Interviewer: The target is a VanZ-like domain-containing protein from Paenibacillaceae, possibly a single domain of it: MKQTNHSPRSWWRWLPALLWMGVIFWLSSRTGDQLGGIMPWFQKLLPFMQSFDWGHFVAYFILAFLLAYGFGARALRWRVRLLVVLLCVLYGVSDEYHQSFVDGRTPDANDIRNDGIGALLAMLALSVPMIRRRWTRFGR

The starting design is an 83-residue minibinder: PEELLKIIYKFVKKPAEEMLARQKKYLKKLKKRADESGSPEDIAAYEKMKKKVKEMEKYMPYAIRAVMALIRLILILLMDLLN

Modelled complex:
């Protein structure tokens, strides 16, 4: 079995991250009333999520793992993990810009902070031996 | 190199200034609503947004520089990865 750590031919690995970015964009397009209508579905999947105030943390925690999946085994390198966190923060900045077009939504630097913390925690989790071992299997 | 960063700067600065302008328009809507209703909730929303817009305007140049630094670091790490 051959494995090439730097091959771009695994482009399909990026699709989950791109789809999740689209979900984040769609959620950022919703007003508060619209978000209230979909909260129960999120609570079925994420029972600890009691409001969308936690949404930035959870959404960017997930995004960081999905971006790291695109990088594959390279995501175990600290420079790639830093890159993933920085990409999440940059996307979070663009998301706050997008939110400025939605009535009743106000850009907030605290949201970008939460985006970064979520992404950072995801990348620190890759240092846990149990998670690293599972990552090697998934990154194949 | 320096020319690429000048282009990126325009793509950061212009949206940031447009965002601030849009928030100022929203602030005007909140003032009109507060003046019409007189409710404590609407007045509080206006005052909170007014403070936020003032801070956005004050710190916008620093925010633009921070985003440029972020992009610069991303580019450095991407170039390192590709090599």
């Amino acid at each position: 079995m051959k494995q090439t750590n730097h091959s771009p031919r695994s482009w399909w690995r990026w699709l989950p991250a791109l789809l999740w970015m689209g979900v984040i964009f769609w959620l950022s397009s919703r007003t508060g009333d619209q978000l209230g209508g979909i909260m129960p579905w999120f609570q079925k999947l994420l029972p600890f999520m009691q409001s969308f105030d936690w949404g930035h943390f959870v959404a960017y925690f997930i995004l960081a793992f999905l971006l790291a999946y695109g990088f594959g085994a390279r995501a175990l390198r600290w420079r790639v993990r830093l890159l993933v966190v920085l990409l999440c923060v940059l996307y979070g900045v663009s998301d706050e810009y997008h939110q400025s077009f939605v009535d009743g939504r106000t850009p907030d630097a605290n949201d970008i902070r939460n985006d970064g913390i979520g992404a950072l925690l995801a990348m620190l989790a890759l240092s846990v031996p149990m998670i690293r071992r599972r990552w090697t299997r998934f990154g194949r | 190199p320096e020319e690429l960063l000048k282009i990126i700067y325009k793509f950061v600065k212009k949206p940031a200034e447009e965002m601030l302008a849009r928030q100022k328009k929203y602030l005007k809507k909140l003032k009109k609503r507060a003046d019409e209703s007189g409710s404590p909730e609407d007045i509080a929303a206006y005052e909170k947004m007014k403070k936020k817009v003032k801070e956005m305007e004050k710190y916008m140049p620093y925010a633009i520089r921070a985003v440029m630094a972020l992009i610069r670091l991303i580019l450095i790490l991407l170039m390192d990865l590709l090599n």

How does it sit?

Designer: All structures and binding outcomes here are computed predictions, not measurements. The binder's first helix sets P15, E18, M19, R22 and Q23 against target Y97, S100, F101 and P107, where a helix runs into a loop. Its second helix lays L70, I71, I74, L77, L78 and L81 along a leucine-rich target surface, with binder D80 forming a salt bridge to target R79.

Interviewer: Would dropping the candidate with M49H and L77M mean missing a better binder?

Designer: No, predicted binding declines. Binder position 49 only grazes target T106 either way. M77 keeps leucine's contacts with target L82 and L83 and reaches R79, which binder D80 stops resting against. Neither swap can be blamed alone.

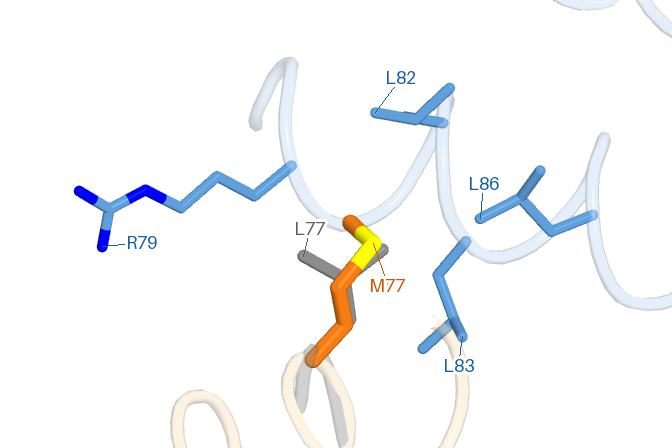
L77M near target R79, L82, L83 and L86, with the old side chain gray, the new one orange and target residues blue. Throughout, dashed lines are the polar contacts of just the one model drawn; the description keeps to bonds found in a majority of the models.

Interviewer: What happens to binding with M19F and K52M?

Designer: It likely goes down. Binder F19 keeps target S100 and P107 but loses Y97, while position 52 loses its faint touch on target T106. Binder I74 gains target L83. A rigid ring may fit less well than flexible methionine, though K52M could contribute.

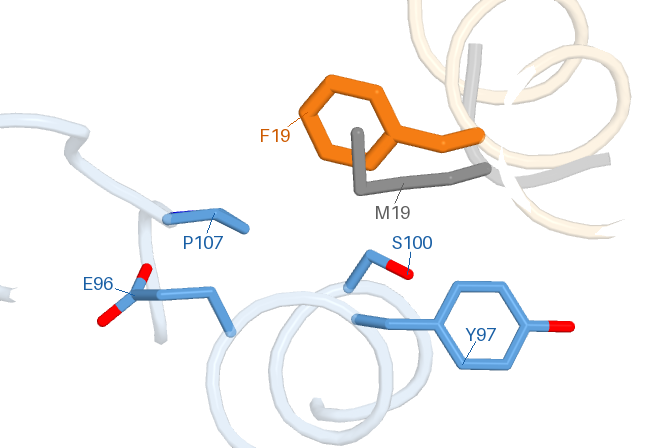
M19F beside target E96, Y97, S100 and P107.

Interviewer: Could you tell me whether M19Q tends to improve or spoil binding?

Designer: It is predicted to spoil it badly, leaving no reliable placement for the binder. Glutamine is about methionine's size but polar, so I infer that packing against target Y97, S100 and P107 needs a hydrophobic side chain.

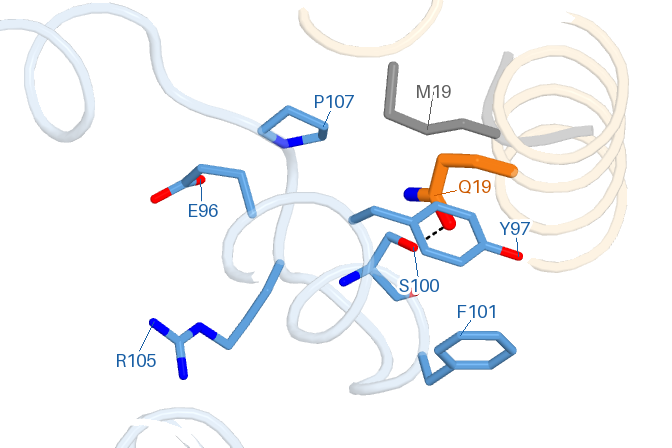
M19Q among target residues including Y97, S100, F101 and P107.

Interviewer: Tell me whether K52Y affects binding.

Designer: It doesn't appear to in the prediction, so lysine stays. Where lysine skims target T106, tyrosine lies against it and hydrogen-bonds to the target's P107 backbone. Binder D80 loses its packing with target R79, which may offset the gain.

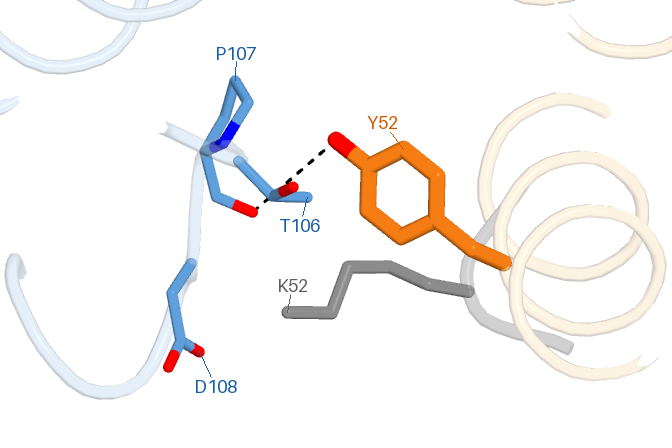
K52Y beside target T106, P107 and D108.

Interviewer: Would I miss a better binder by dropping L77V?

Designer: No, modelled binding declines. Valine still meets target L82 and L83, but binder L81 shifts from target F71 to V80, and binder D80 stops packing against target R79. The shorter, beta-branched side chain may seat this end of the helix less well.

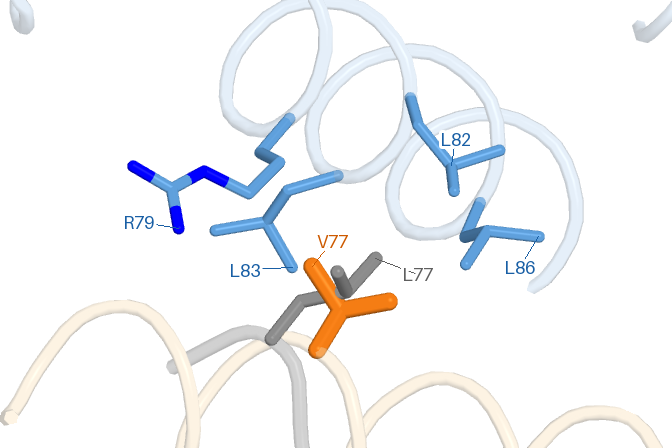
L77V with target R79, L82, L83 and L86.

Interviewer: What happens with P15L and M79E?

Designer: Predicted binding goes up, and this candidate becomes the template, the design that later swaps build on. Binder position 15 contacts target Y97 before and after, position 79 has no lasting contact in either form, and binder D80 loses packing with target R79. Leucine may suit the aromatic ring or the helix better, but the contacts don't settle which swap helps.

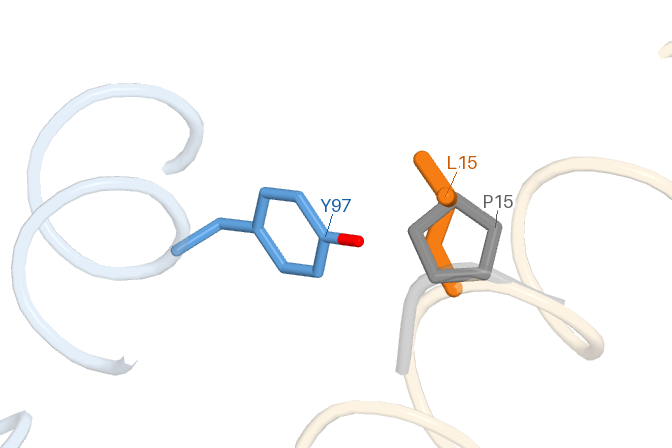
P15L next to target Y97.

Interviewer: Do L15P and Y26R together tend to improve or spoil binding?

Designer: They are expected to spoil it. Proline still touches target Y97, and binder position 26 trades a glancing contact with target G104 for a hydrogen bond to the target's R105 backbone. That fits a preference for leucine at 15, without isolating it.

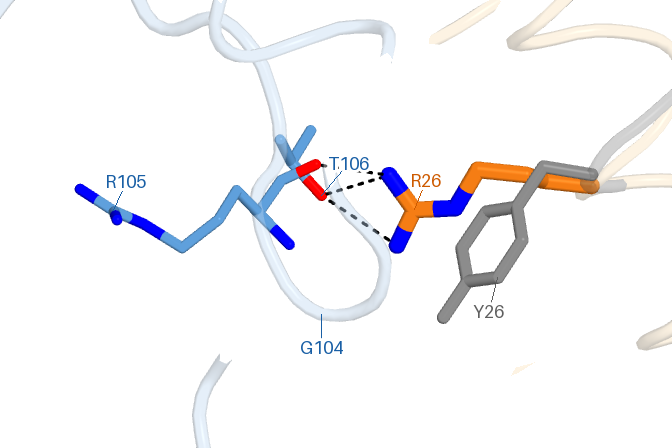
Y26R beside target G104, R105 and T106.

Interviewer: Tell me whether L70A with D80F affects binding.

Designer: It seems to: predicted binding weakens sharply, and no dependable arrangement emerges. In the template, binder L70 covers target L86, V89 and L90, while binder D80 pairs with target R79. Alanine removes hydrophobic bulk and phenylalanine removes the charge, so either could be responsible.

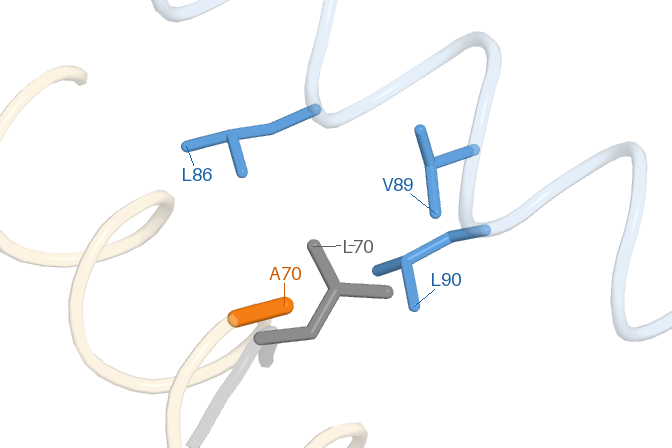
L70A facing target L86, V89 and L90.

Interviewer: If I drop E18P from the panel, do I miss a better binder?

Designer: Yes, keep it; it is predicted to bind better and becomes the template. Binder E18 by now only brushes target Y97, whereas proline sits against target F101. Binder M19 also gains that ring, and the backbone of binder L15 hydrogen-bonds to target Y97. Binder R22 moves its hydrogen bond from target S100 to the F101 backbone. Proline often disrupts helices, but here its compact nonpolar ring, perhaps with a local bend, seems to improve the fit.

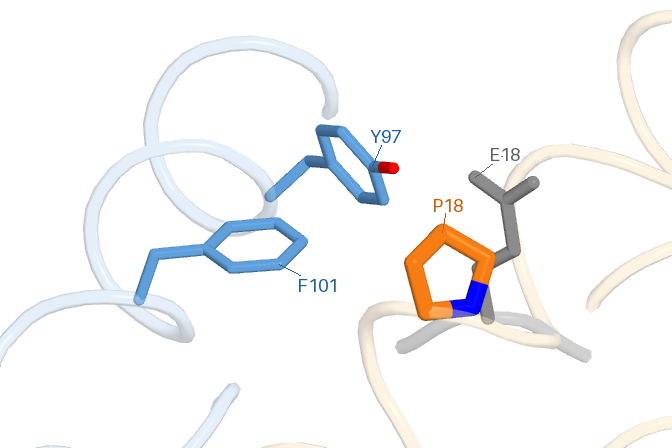
E18P with target Y97 and F101.

Interviewer: What happens to binding with Y26Q and L77D?

Designer: It likely falls steeply, with no trustworthy modelled pose. The swaps remove binder Y26's ring from target D103 and G104, and put a charge where binder L77 meets target L82 and L83. Burying aspartate among leucines is usually costly, though both changes may matter.

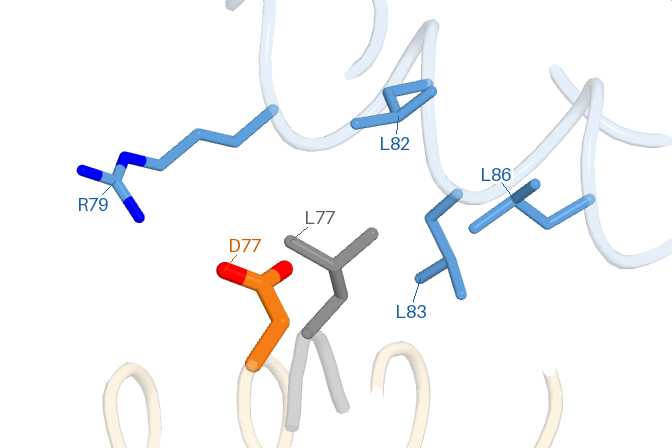
L77D laid onto the earlier design's pose, near target R79, L82, L83 and L86.

Interviewer: Could you say whether I74L improves or spoils binding?

Designer: It tends to spoil it in the prediction. Both side chains contact target L86, L87 and L90, but binder L70 loses target V89 while binder L73 gains target L86. Isoleucine's branching may position its neighbours better, though the contacts give no clear explanation.

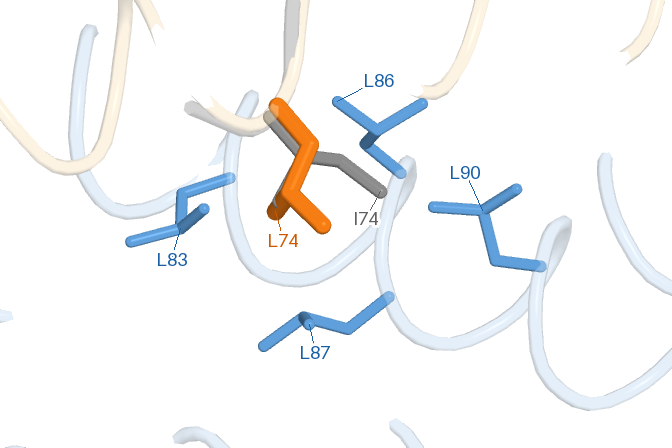
I74L among target L83, L86, L87 and L90.

Interviewer: Tell me whether M19N with L81V affects binding.

Designer: Computed binding weakens greatly. Binder N19 keeps target Y97 and hydrogen-bonds to S100, but loses F101. Binder P18 loses that ring too, R22 loses a salt bridge to target D103, and Y26 comes off target G104. Binder V81 keeps target F71 and adds V80 and L83. The losses cluster on the first helix, which makes me suspect M19N.

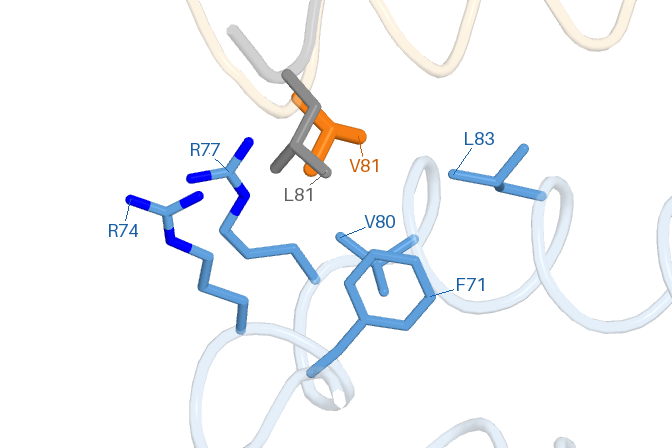
L81V with target F71, R74, R77, V80 and L83.

Interviewer: Would discarding Q23K with Y26L cost me a better binder?

Designer: No, predicted binding declines severely. Binder Q23 hydrogen-bonds to the backbones of target S100 and R105, whereas lysine hardly reaches S100. Leucine holds neither of tyrosine's contacts with target D103 and G104. Binder M19 and K52 also lose target F101 and T106 respectively, and binder R22 shifts its hydrogen bond from the target's F101 backbone to that of S100. Together the swaps seem to loosen the hold on the loop.

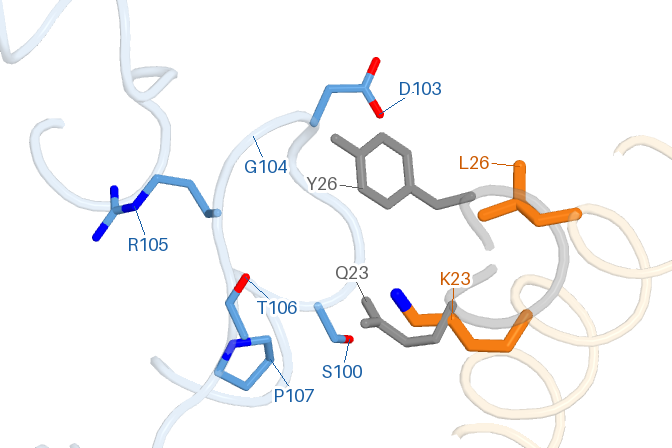
Q23K and Y26L beside target S100 and D103 through P107.

Interviewer: What happens with L81V alone?

Designer: Predicted binding stays put, and the template keeps leucine. Valine retains target F71 and adds V80 and L83, while binder L78 loses target L83. This points to M19N as the main trouble in the earlier pair.

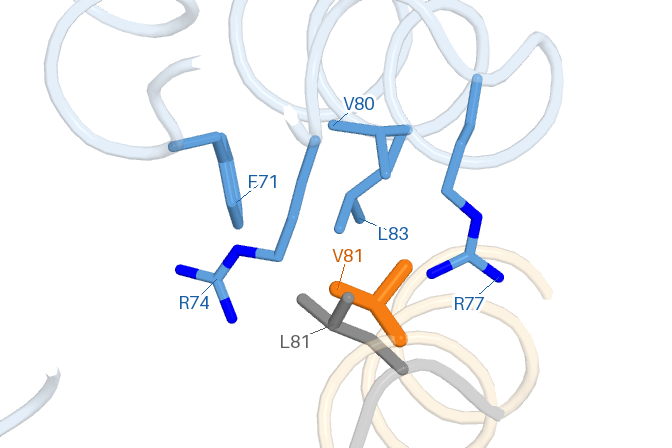
L81V near target F71, R74, R77, V80 and L83.

Interviewer: Do K29R and M49Y tend to improve or spoil binding?

Designer: They are predicted to improve it, and both enter the template. Binder R29 preserves lysine's salt bridge with target D103. Where methionine just grazes target T106, binder Y49 rests against both G104 and T106. A broad ring covering the loop is a plausible reason, but arginine may share the credit.

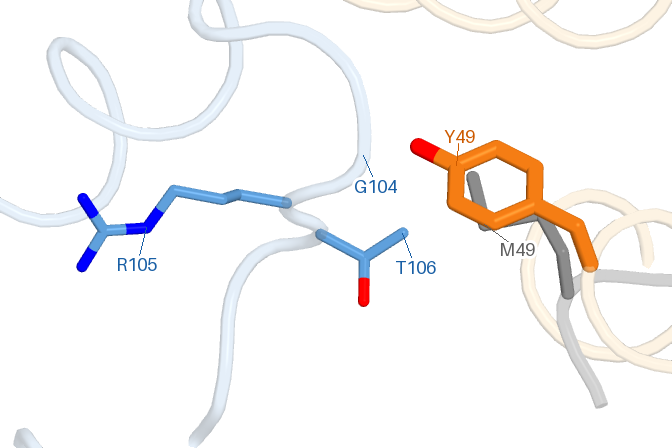
M49Y beside target G104, R105 and T106.

Interviewer: Tell me whether P18N with I74V affects binding.

Designer: It seems to: modelled binding weakens. Binder N18 gives up target F101 and only skims Y97. Binder M19 also loses target F101, and L15 loses its backbone hydrogen bond to target Y97. The smaller V74 keeps target L86 but not L87 or L90. Both patches thin out, so either swap could matter.

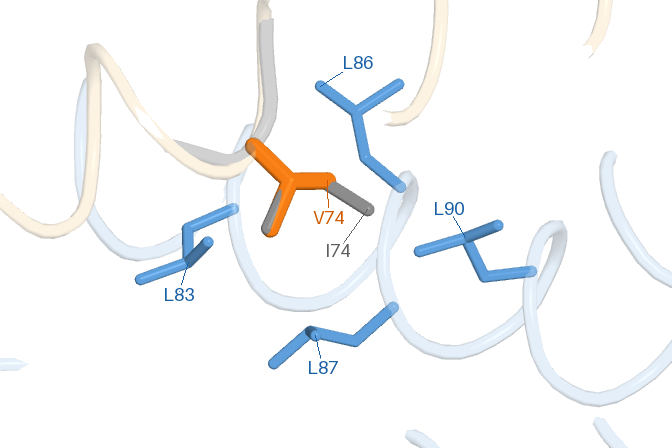
I74V facing target L83, L86, L87 and L90.

Interviewer: Which design comes out best overall?

Designer: The one carrying P15L, E18P, K29R, M49Y and M79E. It has a confidently modelled interface and is predicted to bind far better than the start: PEELLKIIYKFVKKLAEPMLARQKKYLKRLKKRADESGSPEDIAAYEKYKKKVKEMEKYMPYAIRAVMALIRLILILLEDLLN

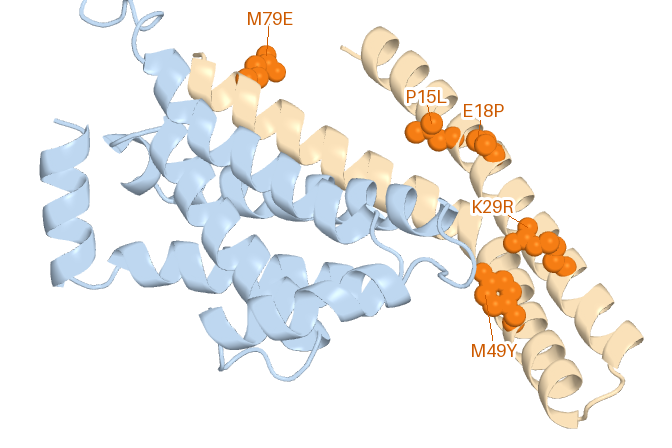
The whole final complex, with the target pale blue, the binder pale orange and side chains that differ from the start as orange spheres.

Interviewer: What does this target want from a binder?

Designer: Around target Y97 and F101, the predictions favor nonpolar binder residues: leucine at 15, proline at 18 and methionine at 19. Along the adjoining backbone and loop, they favor hydrogen bonds from binder R22 and Q23, tyrosines at 26 and 49, and a positive charge at 29 facing target D103. Of these, only positions 18 and 19 have support from single swaps.

Against the target's leucine-rich helix, they favor binder L70, I74 and L77, with D80 near target R79. Shape matters, since even I74L and L77V lower predicted binding, whereas binder position 81 tolerates valine. The things to avoid are polar amides at 19 and, judging from paired swaps, a charge at 77, smaller side chains at 70 and 74, and replacing Q23 and Y26 together.